Client: The target is the probable chemoreceptor glutamine deamidase CheD from a Dehalococcoidia bacterium: MAATATERALGLGEWAVTGDRDAVLTCLGLGSCVALVLHDPSTSVGGMAHMVLPDSGAGRATDSSPAKFVDLAVPLLVEAMARAGANRSKVQARLVGGASMLEMPGRPNTMQIGERNAIAARAAIAAQKLPIVEEHLGGTKGRTVRLEVGTGRVDVSTAGQRE

The starting antibody Fv is: VH: EVQLVESGGGLVQPKGSLKLSCAASGFSLSHYGMNWVRQAPGKGLEWVARIDGKYDDYATYYADSVKDRFTISRDDSQSMLYLQMNNLKTEDTAMYYCVRQQLIYLSTGTIRGLDYWGQGTLVTVSA VL: DIQMTQSTSSLSASLGDRVTISCRASQDIDKNLNWYQQKPDGTVKVLIYYASDLHSGVPSRFSGSGSGTDYSLTISNLEQEDIATYFCQQSYSDPFTFGGGTKLEIK

The two are predicted to dock like this:
């Protein structure tokens, strides 16, 4: 009987954490969104969050999906990693996404949402004192990220191609 | 490879006591909730007890049918799970399985499925 | 306690058939429904968790569906090794409870 891996795709503002070595976590079609990938190689605890907006301020704190905001999602995911048994001193972070979308008329973007998300993510992870060991940020193309929890391997692909 | 091996089953008289053991390997026991599930001859599956992992404060839970007679415990340093069974009754006759609880936390909730099962150890309670 | 009901206690089917096993909960369990396979030798393995998520290593011919109180397990293209008893189980609240099982036989 052929074995298959369990794959879990995370939508906007969703997150997951698991120590199941056979699990695969995925964020599909990241445009301006940023995926946070956390992995502890010593325990094989892995996590991923699909983050949408940089900041929960200005009345968005009441959203039922707090992990869509980078400033809330990063500490949330770190705490979930610890609850699952990750060794905080060994957790490694990776960031994927943050592409620049085409600017729309009437939307004078002094800084595109993708870039704002990337900046916010770097700042929030630094506040958690975690190393960022890999980044696939910016650009103009959508990305898909896959984390193989057991190995910590992260695969990033763009519009039909892997990076 | 995740393995769970139960031992300590056998023949015991009513009101007697027995301690079951489960040796775990291939994973870090401290991260997981652990369960005992039993199956009486010719019957279905019945959950007996759970002890949570380290990060949920080792909380314990029991089925009403065994509460105050059975005690679940664990020794994470030895990778062992135990079930102390006191004041045994004939209706406790069953195959007892050691079972690992999944470790998946989601934004929408926690998955608590029973993902790895041992082969079981038989307990027979009869005069 | 949440009562889990598998209305069919035994099922006969032919190799290659598509089989559906039903499970009903006495209250809404919000997809906290798992499926287990018990082989004739007593070996138990999880097949499906959270109503529809396949456990690692389980063949894709197994699938789960349902929500609320009504759930099902489907086996496509039945094979000889699928001879087993299938149990549903809720993990929504303590105590965890199992359905009575559905024994699948190949005729």
């Amino acid at each position: 009987m052929a074995a298959t891996a369990t794959e879990r795709a995370l939508g906007l503002g969703e997150w997951a954490v698991t120590g199941d070595r056979d699990a695969v976590l995925t964020c599909l079609g990241l445009g301006s969104c940023v995926a946070l990938v956390l992995h502890d190689p010593s325990t094989s605890v892995g996590g991923m969050a699909h983050m949408v907006l940089p900041d929960s301020g200005a009345g968005r704190a009441t959203d039922s999906s707090p992990a869509k905001f980078v400033d809330l999602a990063v500490p949330l995911l770190v705490e979930a990693m610890a609850r699952a048994g990750a060794n905080r001193s060994k957790v490694q972070a990776r960031l994927v996404g943050g592409a620049s979308m085409l600017e729309m008329p009437g939307r004078p973007n002094t800084m595109q949402i993708g870039e704002r998300n990337a900046i916010a993510a770097r700042a929030a992870i630094a506040a958690q004192k975690l190393p960022i060991v890999e980044e696939h940020l910016g650009g103009t193309k959508g990305r898909t990220v896959r984390l193989e929890v057991g190995t910590g391997r992260v695969d990033v692909s763009t519009a039909g191609q892997r990076e | 490879e995740v393995q769970l091996v139960e031992s300590g089953g056998g023949l015991v008289q009513p009101k007697g006591s027995l301690k079951l053991s489960c040796a775990a390997s291939g994973f870090s026991l401290s991260h997981y909730g652990m369960n005992w599930v039993r199956q009486a001859p010719g019957k279905g599956l019945e959950w007996v007890a759970r002890i949570d992992g380290k990060y949920d404060d080792y909380a314990t839970y029991y089925a009403d049918s065994v509460k105050d007679r059975f005690t679940i415990s664990r020794d994470d340093s030895q990778s062992m799970l135990y079930l102390q069974m006191n004041n045994l009754k004939t209706e406790d006759t069953a195959m007892y399985y050691c079972v690992r609880q999944q470790l998946i936390y989601l934004s929408t909730g926690t998955i608590r499925g029973l993902d790895y099962w041992g082969q079981g150890t038989l307990v027979t309670v009869s005069a | 306690d949440i009562q889990m009901t598998q209305s069919t206690s035994s099922l006969s089917a032919s190799l290659g058939d598509r089989v559906t096993i039903s499970c009903r909960a006495s209250q809404d369990i919000d997809k906290n429904l798992n499926w287990y396979q018990q082989k004739p030798d007593g070996t138990v393995k999880v097949l499906i968790y959270y109503a529809s998520d396949l456990h690692s290593g389980v063949p894709s011919r197994f699938s789960g569906s349902g929500s609320g109180t009504d759930y099902s397990l489907t086996i496509s293209n039945l094979e000889q090794e699928d001879i087993a008893t299938y149990f549903c189980q809720q993990s929504y609240s303590d105590p965890f409870t199992f359905g009575g099982g559905t024994k699948l036989e190949i005729k």

Consultant: The structures and binding effects here are model predictions, so experiments might show something different.

Client: Numbering each chain sequentially, the first round pairs heavy Ser107→Ile with light His55→Ser. The serine touches target Glu14 and hydrogen-bonds to Trp15, while the histidine grazes target Thr4 and Thr6. Does the pair help or hurt?

Consultant: It hurts predicted binding badly, leaving no reliable pose. Isoleucine lacks serine's hydrogen-bonding hydroxyl, which may matter, but either mutation could be responsible.

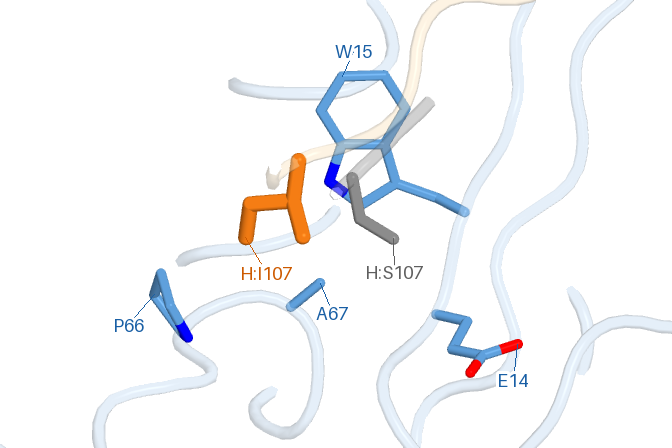
Heavy Ser107→Ile, with the old side chain gray, the new one orange, and target Glu14, Trp15, Pro66 and Ala67 blue. Throughout, dashed lines are the polar contacts of just the one model drawn; the text goes by what most predictions agree on, which may be fewer bonds.

Client: Heavy Leu106, in CDR-H3, rests against target Arg8 and Ala16. Rate Leu106→Ile as positive, negative or null for affinity.

Consultant: Positive, and strongly so in the prediction. Isoleucine keeps both contacts, and heavy Tyr55 gains a hydrogen bond to target Glu79. Its branching near the backbone may favor the extended shape that pairs with the target's strand. It joins the parent sequence.

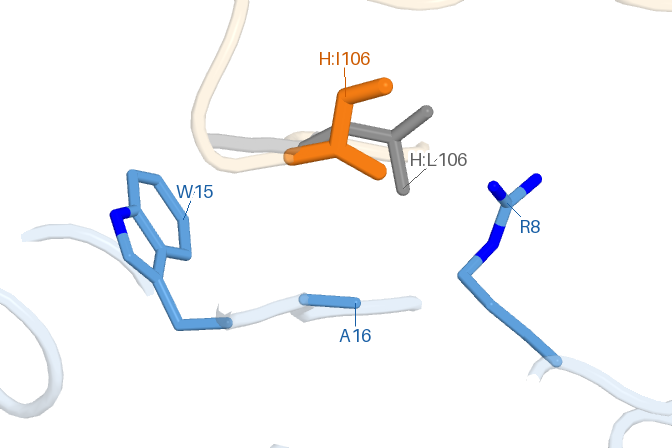
Heavy Leu106→Ile beside target Arg8, Trp15 and Ala16.

Client: Heavy Leu103 touches target Ala84 and shares a backbone hydrogen bond with Gly19. Should I expect Leu103→Val to leave binding intact, or change it?

Consultant: Expect a large change for the worse. Valine only brushes target Thr18, although heavy His31 and Gln102 gain contacts with target Thr43 and Asp20, respectively. It is probably too short to fill leucine's place.

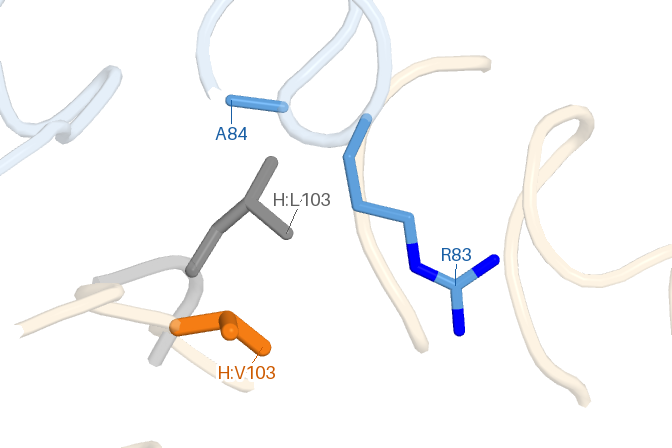
Heavy Leu103→Val near target Arg83 and Ala84.

Client: Heavy Ser107 bonds to the backbone of target Trp15 through both backbone and side chain. Suppose someone swaps in Ser107→Pro. Is that an upgrade?

Consultant: No, a steep predicted downgrade, with no convincing complex. Proline has neither an amide hydrogen nor a hydroxyl, so it likely breaks that pairing.

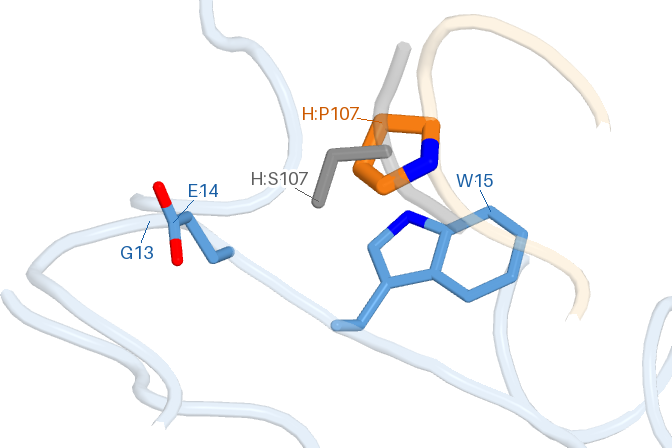
Heavy Ser107→Pro alongside target Gly13, Glu14 and Trp15.

Client: Next come heavy Leu103→His and light Ser56→Asp. The leucine meets target Gly19 and Ala84, and the serine hydrogen-bonds to target Thr6 and Asp22. Do these make a better binder?

Consultant: No, a much worse one in the model, with no dependable placement. Histidine may fit poorly, or the new aspartate may repel target Asp22; this round cannot separate them.

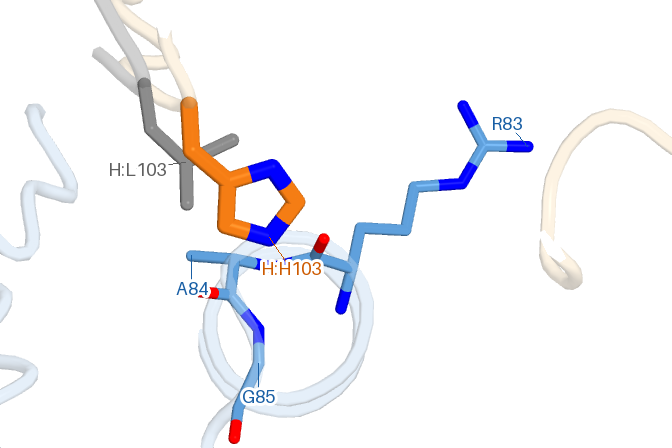
Heavy Leu103→His near target Arg83, Ala84 and Gly85.

Client: Heavy Tyr116, at the end of CDR-H3, just reaches target Asp22. Does Tyr116→Trp help or hurt?

Consultant: It is predicted to hurt greatly. Tryptophan finds no lasting contact, heavy Leu103 loses target Ala84, and heavy Tyr55 trades target Glu79 for Gly85. The larger ring may shift the loop from its base.

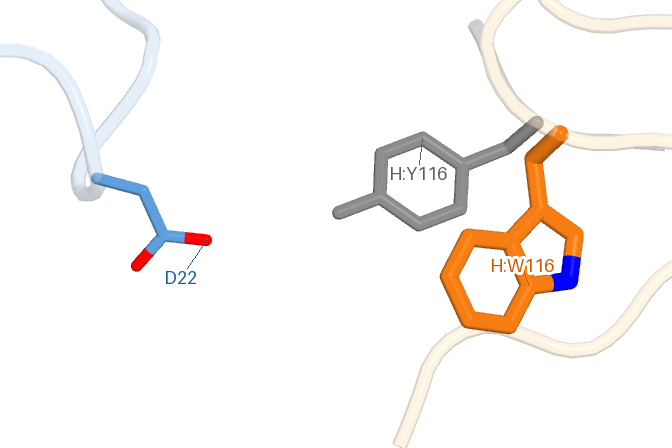
Heavy Tyr116→Trp near target Asp22.

Client: Back at heavy Leu103, which contacts target Gly19 and Ala84, how would you rate Leu103→Asp for affinity?

Consultant: Negative, by the prediction. Its backbone bonds to target Thr18, but the Ala84 contact disappears, and heavy Ile106 loses target Arg8. Like valine, aspartate probably lacks leucine's nonpolar reach.

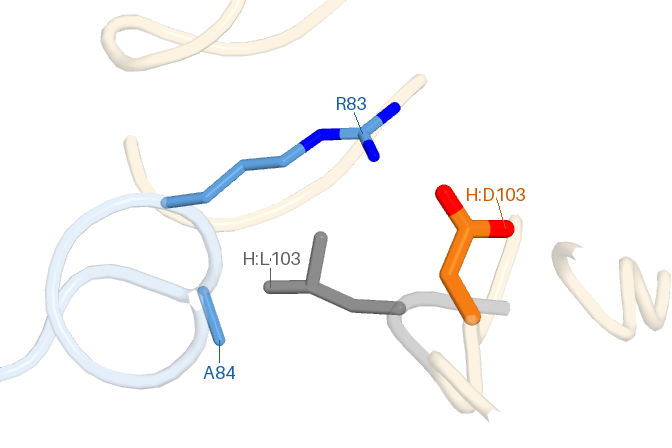
Heavy Leu103→Asp near target Arg83 and Ala84.

Client: Heavy Gly113, in CDR-H3, has no consistent target contact. Should I expect Gly113→Trp to change binding or leave it intact?

Consultant: Expect a change for the better. Tryptophan and heavy Gln102 both settle against target Asp20, and heavy His31 reaches target Thr43. The added surface seems to outweigh lost contacts from heavy Tyr55 to target Glu79 and Arg83, and from heavy Leu103 to target Ala84. The parent sequence now carries heavy Ile106 and Trp113.

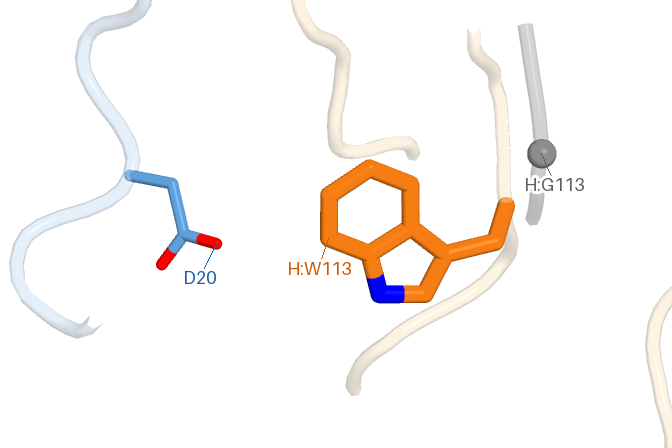
Heavy Gly113→Trp beside target Asp20.

Client: Heavy Tyr105 lies against target Trp15, Arg83 and Ala84, and pairs its backbone with Val17. Would Tyr105→Gly be an upgrade?

Consultant: No, a major computed downgrade, leaving the binding mode uncertain. Glycine removes a ring that bridges the target's strand and helix, and probably loosens the loop too.

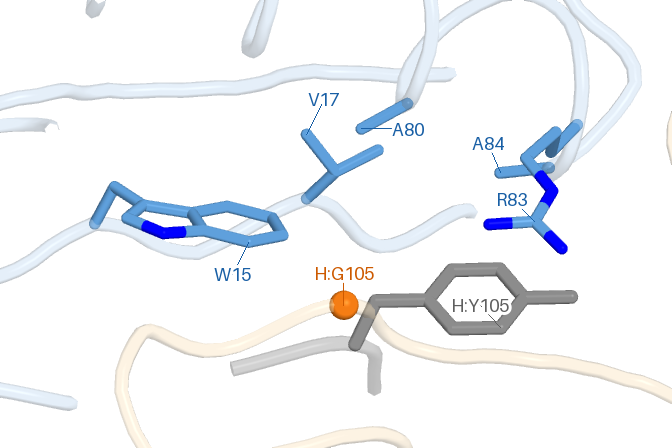
Heavy Tyr105→Gly among target Trp15, Val17, Ala80, Arg83 and Ala84.

Client: Heavy His31 touches target Thr43 and Gly85, and heavy Ser107 bonds to target Trp15. Do His31→Ser and Ser107→Tyr together make a better binder?

Consultant: No, a worse one as modelled. Heavy Ser31 makes no stable contact. Heavy Tyr107 keeps the backbone pairing, leans on target Glu14 and Trp15, and hydrogen-bonds to Glu14, but serine's side-chain bond is gone. Either loss could explain the result.

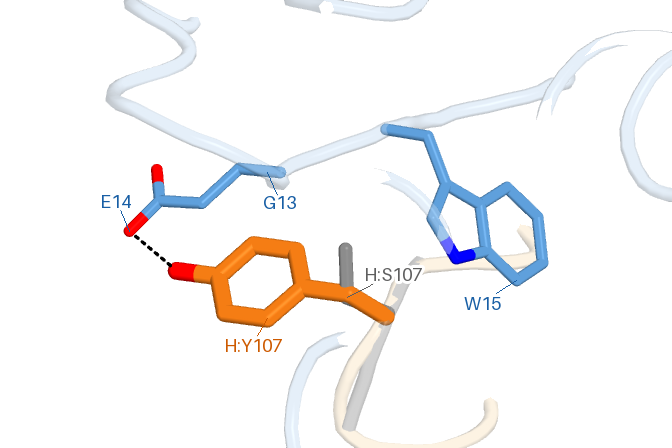
Heavy Ser107→Tyr alongside target Gly13, Glu14 and Trp15.

Client: Light Tyr49, a framework residue, skims target Thr6, Arg8 and Asp20. Does Tyr49→Pro help or hurt?

Consultant: It hurts predicted binding. Proline holds no contact, and heavy His31 loses target Gly85, though light Leu54 gains backbone pairing with target Thr6. The ring may help support the neighboring loops.

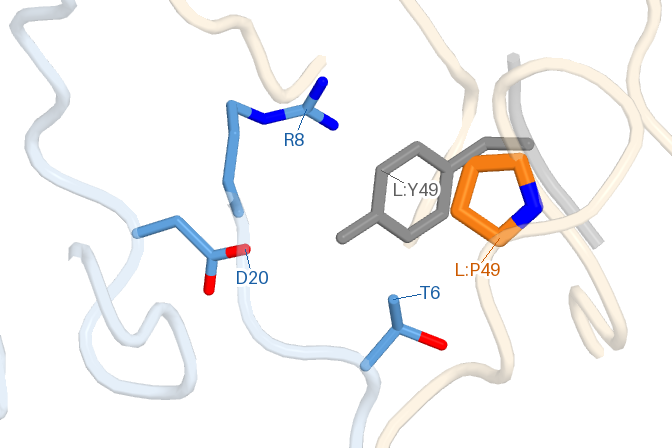
Light Tyr49→Pro near target Thr6, Arg8 and Asp20.

Client: Heavy Tyr105 contacts target Trp15, Val17, Arg83 and Ala84, while light Tyr50 grazes target Arg8. Rate heavy Tyr105→Pro with light Tyr50→Pro for affinity.

Consultant: Strongly negative in the prediction, with no trustworthy pose. Like glycine, proline removes the ring at heavy 105, and it may also disrupt backbone pairing. The light mutation could contribute too.

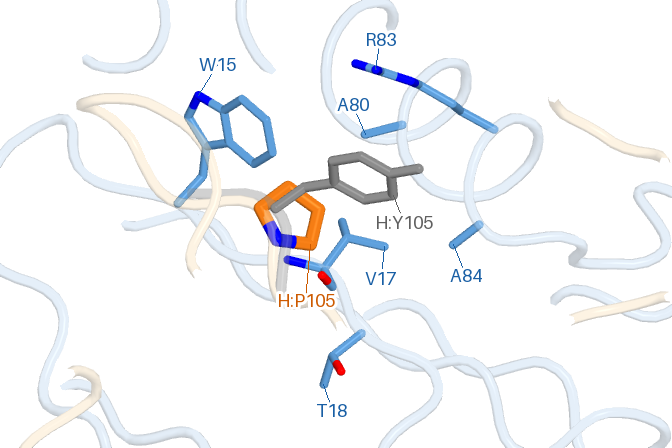
Heavy Tyr105→Pro, laid onto the parent's pose, among target Trp15, Val17, Thr18, Ala80, Arg83 and Ala84.

Client: Heavy Trp113 rests on target Asp20. Should I expect Trp113→Asp to leave binding intact, or change it?

Consultant: Expect it to become much worse. Aspartate loses that contact, although heavy Ile106 picks up target Arg8. Like the original glycine, it offers little surface, and its charge may also repel Asp20.

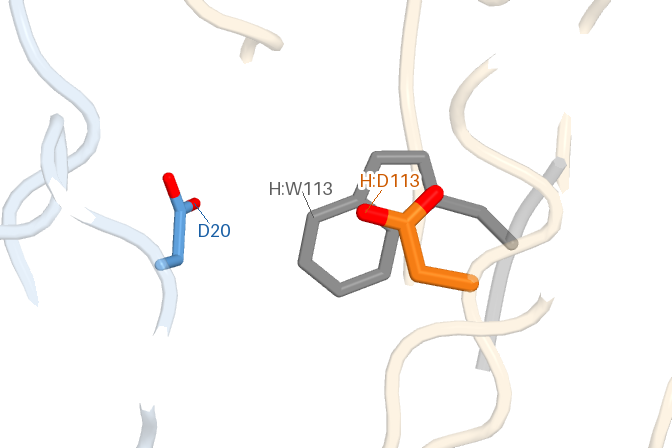
Heavy Trp113→Asp beside target Asp20.

Client: Heavy Gly53, in CDR-H2, has no regular target partner, and heavy Gln102 touches target Asp20. Suppose someone swaps in Gly53→Lys and Gln102→Asn. Is that an upgrade?

Consultant: Yes, a predicted upgrade. Lysine brushes target Arg83 and Ala84, and the shorter asparagine still meets Asp20. These small changes do not explain the gain or show which mutation supplies it. Both enter the parent sequence.

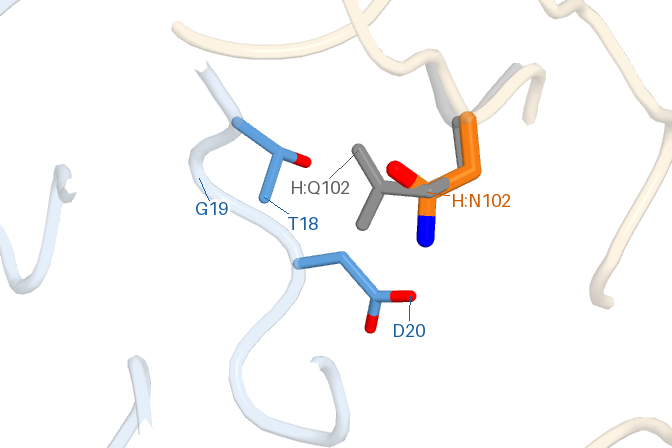
Heavy Gln102→Asn beside target Thr18, Gly19 and Asp20.

Client: Light Tyr49 now lightly contacts target Arg8 and Asp20. Does Tyr49→Asp make this a better binder?

Consultant: No, it is predicted to be worse, even though aspartate forms a salt bridge with target Arg8 and heavy Ile104 also reaches that arginine. As with proline, losing the ring may be the cost, and nearby target Asp20 could add repulsion.

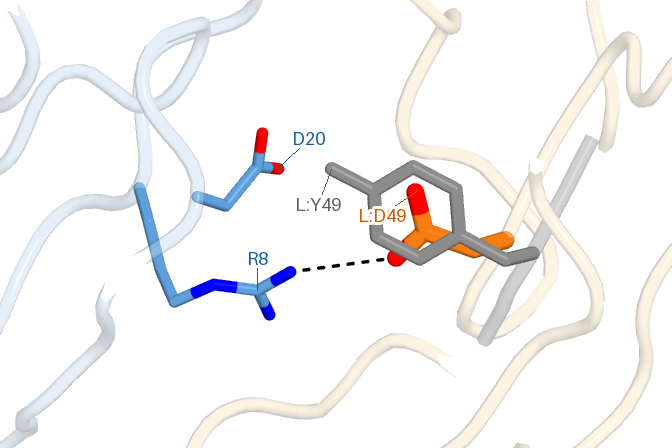
Light Tyr49→Asp near target Arg8 and Asp20.

Client: Which design comes out best overall?

Consultant: The one with heavy Gly53→Lys, Gln102→Asn, Leu106→Ile and Gly113→Trp, and an unchanged light chain. It is predicted to bind far better than the start, with a confidently modelled interface: VH: EVQLVESGGGLVQPKGSLKLSCAASGFSLSHYGMNWVRQAPGKGLEWVARIDKKYDDYATYYADSVKDRFTISRDDSQSMLYLQMNNLKTEDTAMYYCVRQNLIYISTGTIRWLDYWGQGTLVTVSA VL: DIQMTQSTSSLSASLGDRVTISCRASQDIDKNLNWYQQKPDGTVKVLIYYASDLHSGVPSRFSGSGSGTDYSLTISNLEQEDIATYFCQQSYSDPFTFGGGTKLEIK

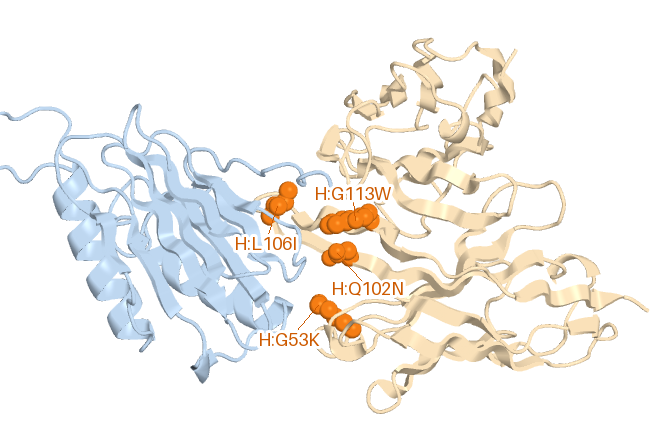
The final complex, with the target pale blue, the binder pale orange, and side chains that differ from the start as orange spheres.

Client: What does this target want from a binder?

Consultant: The predictions favor a CDR-H3 that hydrogen-bonds along target Trp15 to Thr18. On the heavy chain, that means leucine at 103, a tyrosine ring at 105 bridging strand and helix, and a small hydrogen-bonding serine at 107. Isoleucine is preferred at 106, perhaps for loop shape, since it is not among the final design's main contacts. Heavy Trp113 supplies a broad surface against target Asp20, alongside heavy Asn102.

Around that core, the best model keeps salt bridges from heavy Asp56 to target Arg83 and from light Asp53 to target Arg8, with heavy His31 against target Thr43 and Gly85. Tyrosine remains favored at light 49 and heavy 116 despite little direct contact.

The predictions disfavor proline in the paired stretch, removing the ring at heavy 105, shortening heavy 103, enlarging heavy 116, and placing aspartate near target Asp20, even where it gains a salt bridge.